# A seminar on one minibinder and its DUF3168 target

Our target is a DUF3168 domain-containing protein from Pseudomonadota; the stretch shown may be one domain of it: MTLEVALTARASADVQLTDAIGAAGGWTRRLTGLPEITFQTVADPRPEHFKGFQPRQTTVQVDVWAATAGEAAALRERCIATFIKADVVEGVRFQRAVIANVRAGAEPEQSGEPQRFREEIARESIDIIFTHTPA

The binder is a 65-residue minibinder, and it begins as: STKDRLSRETGFTVESFERNPDDPNSWIARFRDPRGEQEARWFAATEATAAAYARRYLRALRARQ

In silico complex, binder last:
């Protein structure tokens, strides 16, 4: 059972988050709709000296995407509230997570309209360090 | 089929729903919307769970459009 399966299950079980976006998921940053959440593992060290007796620490970039900066910020806070908690799900035991970084950005939308009518896609990227063991 | 059920239940034309050959822990829906062909992916241990995620996501996406 992989970390991403467990994280998707955690996001899908949070009613406040699910009501905002449907189901979390995605392996890429390519958007299909807004609002949306995507996951990417950005660091997953596995020291052999501690195999089996040491929690793994995996850094995951969680991106929230929304039509406005305010909506993205609200989704970011809901994601943090969801993922910071300790939990046991899908064969993974999570300790309390660490929020290592939060970055805000805007993505230009490609459009056939004049620029004064362009919509920006707001993004917030959250680097979360998950400490986890098999459950 | 899962793609046919998803198409009926969500209002999108879902062209395929299958396990990602490059990542057996994820599932890919390919569907068509006014922008063209789109992909969405979910991590799940089973097809049934992934399809439930896909249905909820696509229904929510339809409602926003």

Start with the site. On the target, two helical stretches (E4 to A9, and S12 to I21) lead into a loop at G22 to A24, a strand at G25 to W27, and a long loop from T28 to P35. The binder covers this with its strand 3, its helix 2 and nearby loops. F43 lies on target E4, V5 and W27, Y53 on T8, S12 and A23, and R64 reaches I21, L34 and P35.

Every structure and every verdict here comes from computation; nothing has been measured at the bench. Each mutant is compared with the parent, the best design so far, and replaces it only if predicted to be better.

## R41->A with R56->M

This double mutant is predicted to be strongly damaging, so the parent stays. In the parent, R41 on strand 3 lies against target W27, and R56 on helix 2 against T18 and G22. The mutant has no reliably modelled placement, so its new contacts can't be read. Both mutations remove a positive charge, which may matter, but the pair doesn't tell us which one hurts.

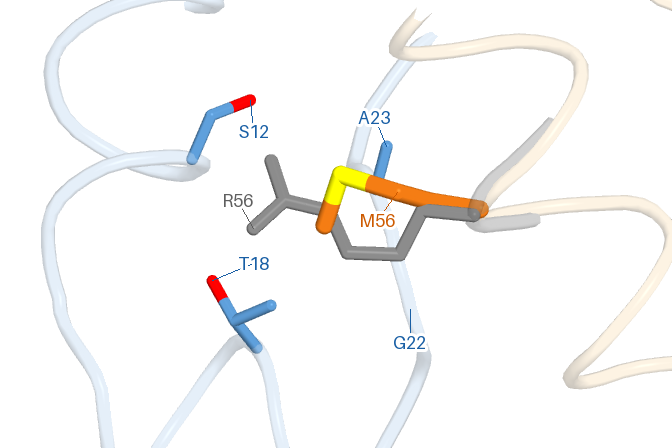
R56->M laid onto the parent's pose, with the old side chain gray, the new one orange, and target S12, T18, G22 and A23 blue. Here and below, any dashes link polar atoms that lie close in one sampled model; only those that persist from model to model count as bonds in the text.

## F31->V

This single mutation is predicted to be advantageous, and the mutant becomes the parent. F31, on strand 2, packs against target T32; V31 keeps no lasting contact. Instead the whole pose shifts. Binder D23 now meets T2, W42 meets T8, and the backbone of R41 pairs with that of W27. Perhaps the smaller valine lets the binder settle differently.

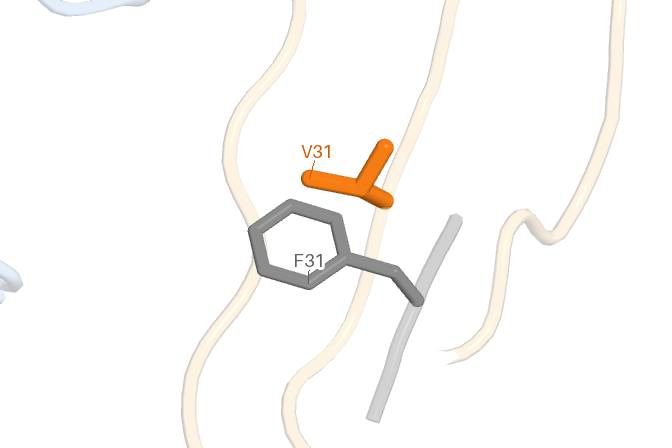
F31->V, with the old binder laid onto the new pose and no target residue close enough to be drawn.

## Q38->R with Y53->R

Together these are predicted to be strongly damaging, and the parent is kept. Q38, on strand 3, has a side-chain hydrogen bond to the backbone of target L31 and touches T32. Y53, on helix 2, packs on T8 and S12. The mutant's pose is too uncertain to show what the arginines do. One plausible reason is that a charged chain is a poor stand-in for tyrosine's ring at 53, though Q38->R may share the blame.

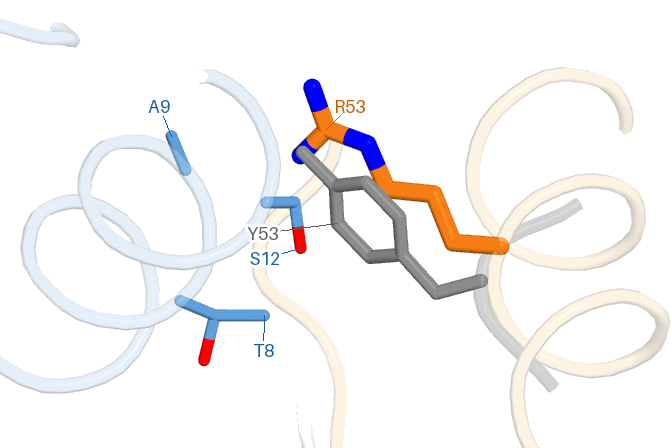
Y53->R laid onto the parent's pose, beside target T8, A9 and S12.

## A52->K

The lysine mutant is predicted to be damaging, and the parent holds. Position 52, on helix 2, has no steady target contact before or after. The differences appear elsewhere: D23 loses T2, W42 loses T8, and R64 loses its hydrogen bond to the backbone of I21, while A40 gains L31. Nothing at position 52 itself explains the result.

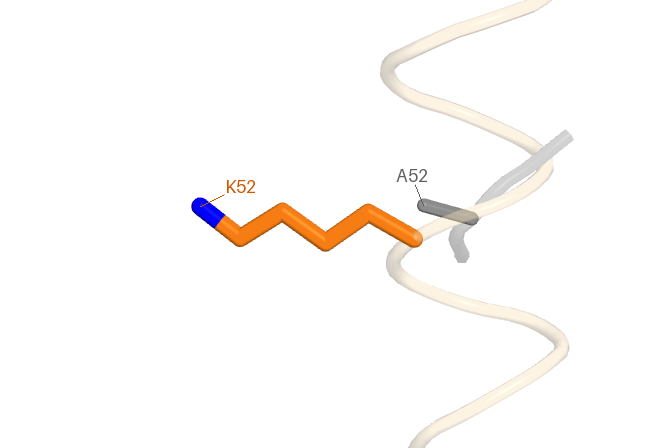
A52->K, with no target residue close enough to be drawn.

## A40->K with A60->V

This pair is predicted to be damaging, so the parent remains. That may surprise you, because K40, on strand 3, gains a salt bridge with target E36, a hydrogen bond to the backbone of I37, and packing on G26 and T28. On helix 2, V60 still touches G22, as A60 did. The pose moves, and R56 loses A23. The contacts don't account for the drop; new ones evidently don't guarantee a better prediction.

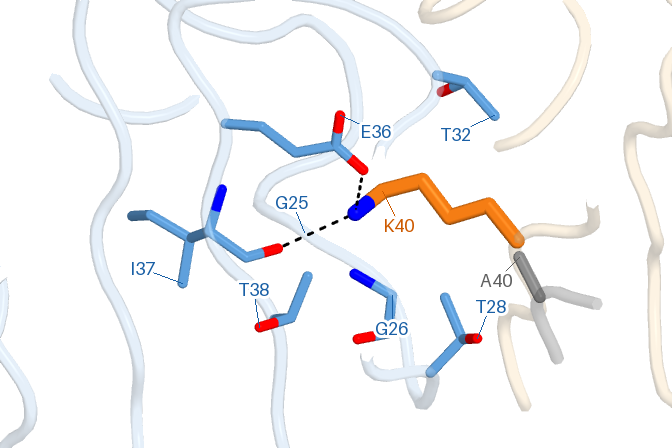
A40->K among target residues including G26, T28, E36 and I37.

## L61->F with R64->Y

This double mutant is predicted to be strongly damaging and is set aside. In the parent, R64, near the end of helix 2, hydrogen-bonds through its side chain to the backbone of target I21, L34 and P35. L61 only grazes T32 and G33. No dependable pose emerges for the mutant. Tyrosine lacks arginine's charge, which may weaken that anchor, but the larger ring at 61 could also contribute.

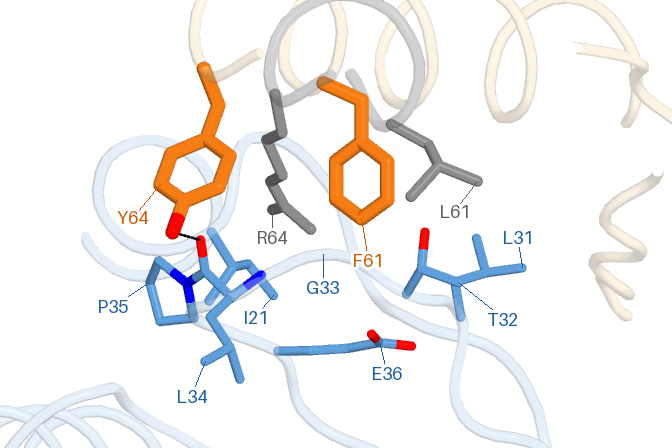
R64->Y and L61->F near target residues including I21, T32, G33, L34 and P35.

## D23->W with F43->R

The pair is predicted to be strongly damaging, and the parent stands. F43, on strand 3, packs on target E4, V5 and W27, while D23, in a loop, touches T2. The mutant can't be placed with confidence. Arginine puts a charge where a nonpolar ring was packing, a likely problem, although tryptophan at 23 is a drastic change too.

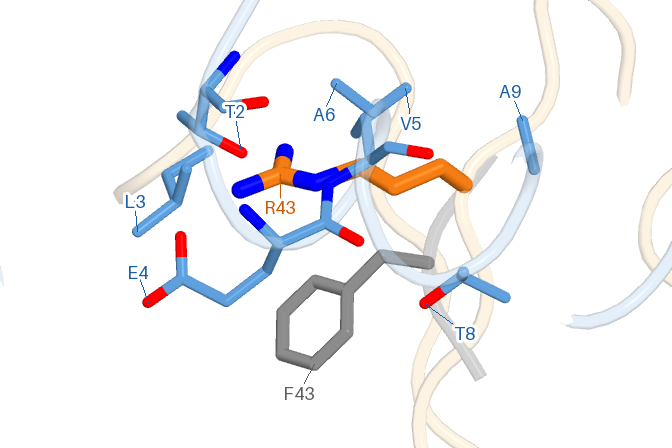
F43->R laid onto the parent's pose, near target residues including E4, V5 and T8.

## D23->N with L61->W

This mutant is predicted to be strongly damaging, so nothing is carried forward. D23 still starts from its contact with target T2, and L61 from its light touch on T32 and G33. Again the model gives no trustworthy placement. Tryptophan is much bulkier than leucine and may not fit, while asparagine is close to aspartate in size but drops its charge. The pair alone can't separate them.

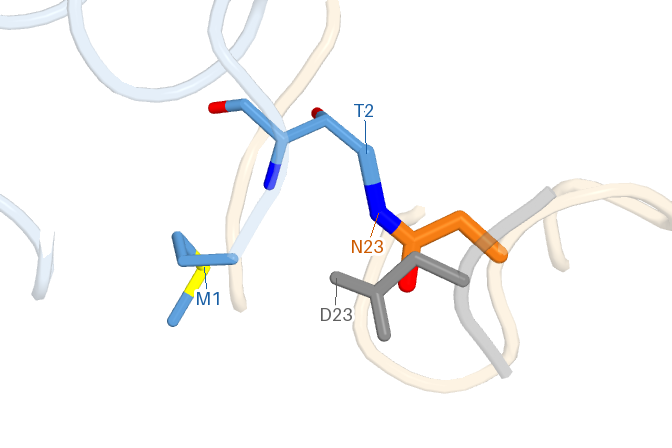
D23->N beside target M1 and T2.

## Y57->R with A60->H

These two helix 2 mutations are together predicted to be advantageous, and this mutant becomes the parent. Y57 had hydrogen bonds to target T32 and E36. R57 keeps one to T32, forms a salt bridge with E36, and reaches the backbone of I21, G33 and P35. A60 only packed on G22; H60 adds A20 and I21, plus a hydrogen bond to the backbone of A20. The pose shifts as well, with L61 now packing on T32 and G33. Longer polar side chains seem to suit this backbone-rich patch, but the credit is shared.

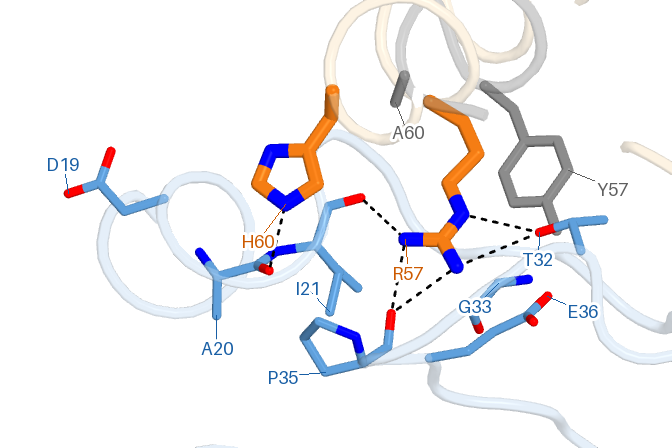
Y57->R and A60->H near target residues including A20, I21, G33, P35 and E36.

## G36->Y with E37->A

This pair is predicted to be tolerated, with little change either way, so the parent is kept. Y36, in a loop, gains packing on target L31, T32 and G33, where glycine had no steady contact. A37 packs on R30 and pairs backbone to backbone with L31. Meanwhile, R41 loses its backbone pairing with W27. Gains and loss may roughly cancel.

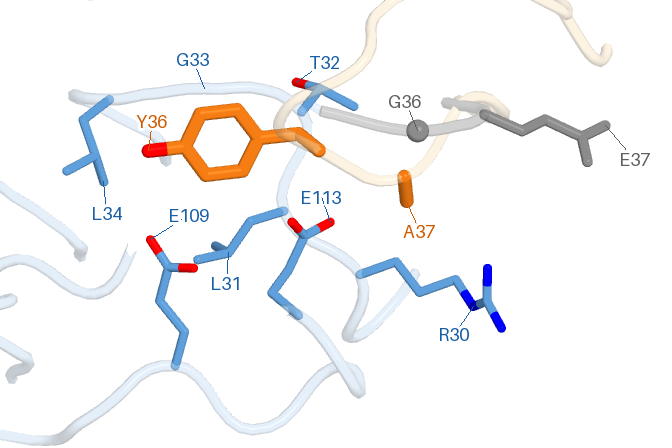
G36->Y and E37->A, with the old binder laid onto the new pose, near target residues including R30, L31, T32 and G33.

## D23->N with L61->V

Here too the mutant is predicted to be tolerated, about level with the parent, which stays. N23 merely brushes target M1. V61 keeps only a faint touch on T32, where L61 packed on T32 and G33, and R64 loses P35. Compare this with D23->N beside L61->W: asparagine is in both, which makes the bulky tryptophan the likelier culprit there, though the parent has changed since.

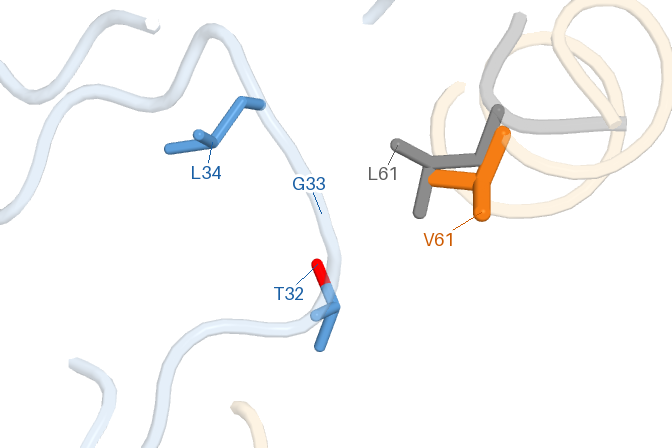
L61->V beside target T32, G33 and L34.

## W42->N with R64->H

This combination is predicted to be strongly damaging, and the parent remains. W42, on strand 3, lightly touches target A24, G25 and G26. R64 packs on P35 and forms a salt bridge with E71. The mutant yields no settled pose. Asparagine gives up a large aromatic surface and histidine a dependable positive charge; either loss could matter.

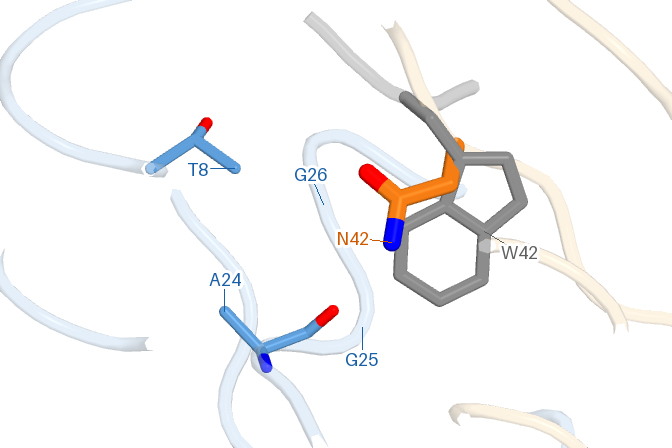
W42->N laid onto the parent's pose, near target T8, A24, G25 and G26.

## E37->L with A44->L

Two leucines, and the mutant is predicted to be strongly damaging; the parent is unchanged. E37, on strand 3, barely meets target R30, and A44, in a loop, barely meets V5. With so little contact to lose, and no reliable new pose, the contacts explain little. Leucine's extra bulk at 44 is one possible cause.

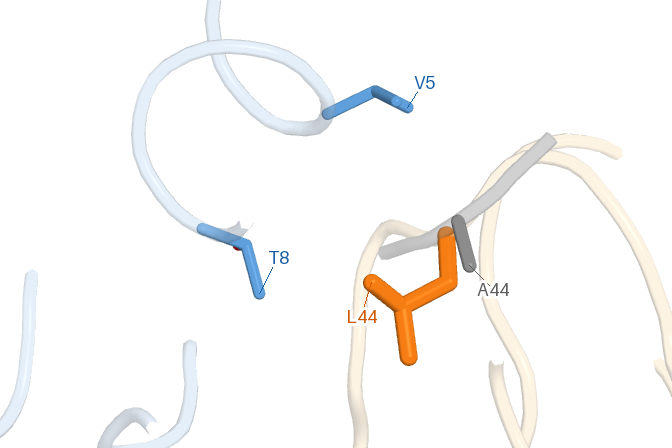
A44->L beside target V5 and T8.

## E39->R with R41->A

This strand 3 pair is predicted to be advantageous, and the mutant becomes the parent. The contacts don't show why. E39 had a salt bridge with target R29 and a backbone hydrogen bond to T28; R39 only skims T28 and L31. At 41 the backbone pairing moves from W27 to G26, and R57 stops packing on E36. R41->A also appeared in the damaging pair with R56->M, so its effect may depend on its partner or on the parent.

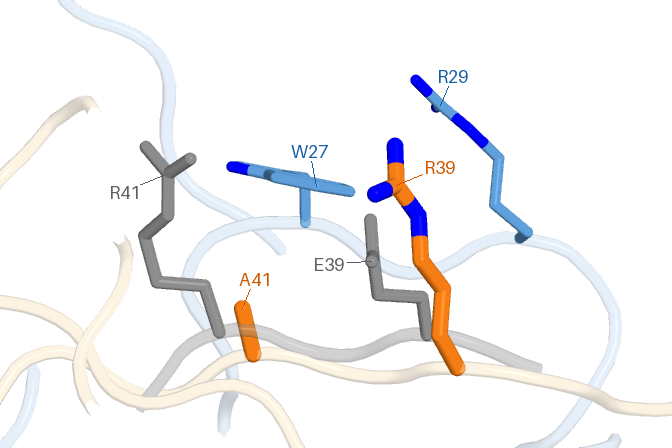
R41->A and E39->R beside target W27 and R29.

## N20->W with F43->Y

This mutant is predicted to be strongly damaging, and the parent is retained. N20, in a loop, is only near target W27, while F43 packs on E4, V5 and G26. No confident placement is available. Tyrosine keeps the ring but adds a polar hydroxyl, which may sit badly here; the much larger tryptophan at 20 is an equally open suspect.

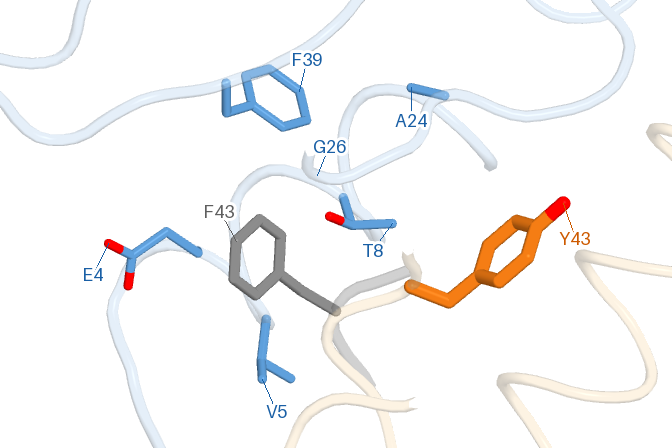
F43->Y laid onto the parent's pose, near target residues including E4, V5, T8 and G26.

## Y53->F

This lone mutation removes one hydroxyl, and it is predicted to be strongly damaging, so the parent holds. F53 still packs on target T8 and S12, just as Y53 did. The recorded loss is elsewhere, where H60 no longer packs on A20. The hydroxyl seems to matter, but the contacts don't say how.

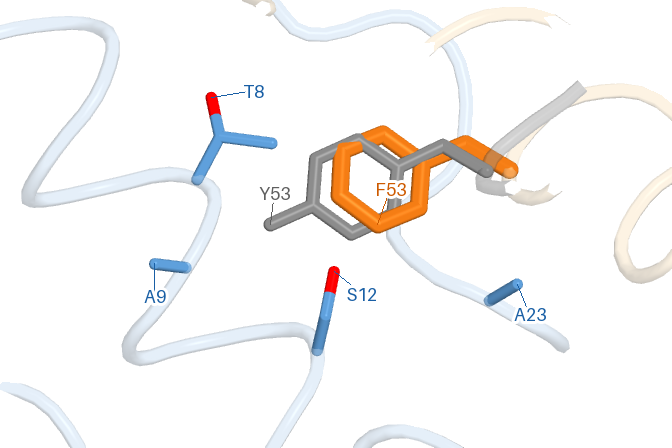
Y53->F near target T8, A9, S12 and A23.

## F43->P with H60->I

The pair is predicted to be strongly damaging, and the parent stays. F43 packs on target E4, V5 and G26; H60 packs on A20, I21 and G22 and hydrogen-bonds to the backbone of A20. The mutant has no reliable pose. Proline loses the aromatic ring, and isoleucine can't make the side-chain hydrogen bond. Either could be responsible.

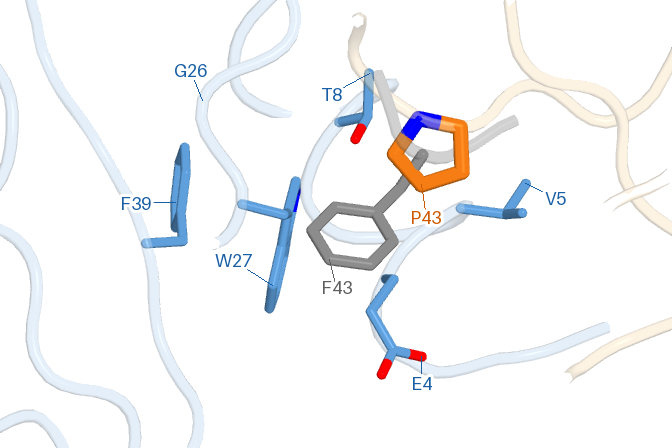
F43->P near target residues including E4, V5, G26 and W27.

## The final design

The best design is the E39->R, R41->A mutant, which also carries F31->V, Y57->R and A60->H. It is predicted to be far better than the start, with a confidently modelled interface: STKDRLSRETGFTVESFERNPDDPNSWIARVRDPRGEQRAAWFAATEATAAAYARRRLRHLRARQ

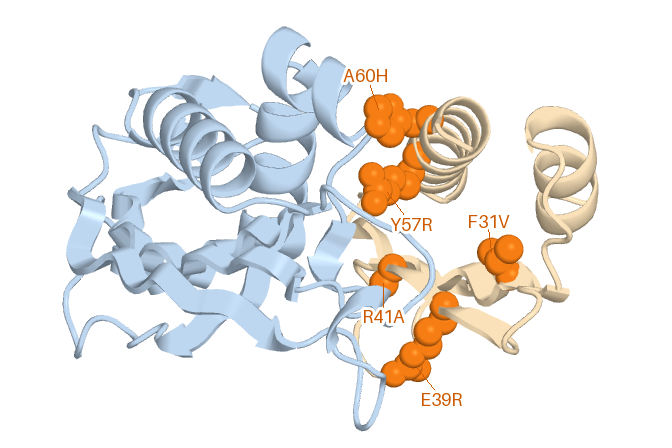
The whole final complex, target pale blue and binder pale orange, with side chains that differ from the start as orange spheres.

## What this target wants from a binder

The predictions favor a nonpolar aromatic side chain at 43, against target E4, V5 and G26. Arginine, tyrosine and proline all fail there, though always with a partner mutation. At 53, against T8 and S12, they favor tyrosine itself; losing only its hydroxyl is costly.

Along helix 2, the target's exposed backbone from A20 to P35 seems to reward side chains that can hydrogen-bond: arginine at 57 and histidine at 60, a pair tested together. Arginine at 64 also looks worth keeping, since both replacements fail, each in company. At 61, a modest aliphatic side chain is the safer choice: valine passes, while phenylalanine and tryptophan sit in failing pairs.

On the strands, valine is favored over phenylalanine at 31. Arginine at 39 with alanine at 41 is favored as a pair, for reasons the contacts leave open. Tryptophan at 42 is best left alone until it is tested singly.

Avoid lysine at 52, and be wary of added bulk at 44. Above all, don't simply count new contacts: lysine at 40 gains a salt bridge, yet its double mutant is still predicted to be worse.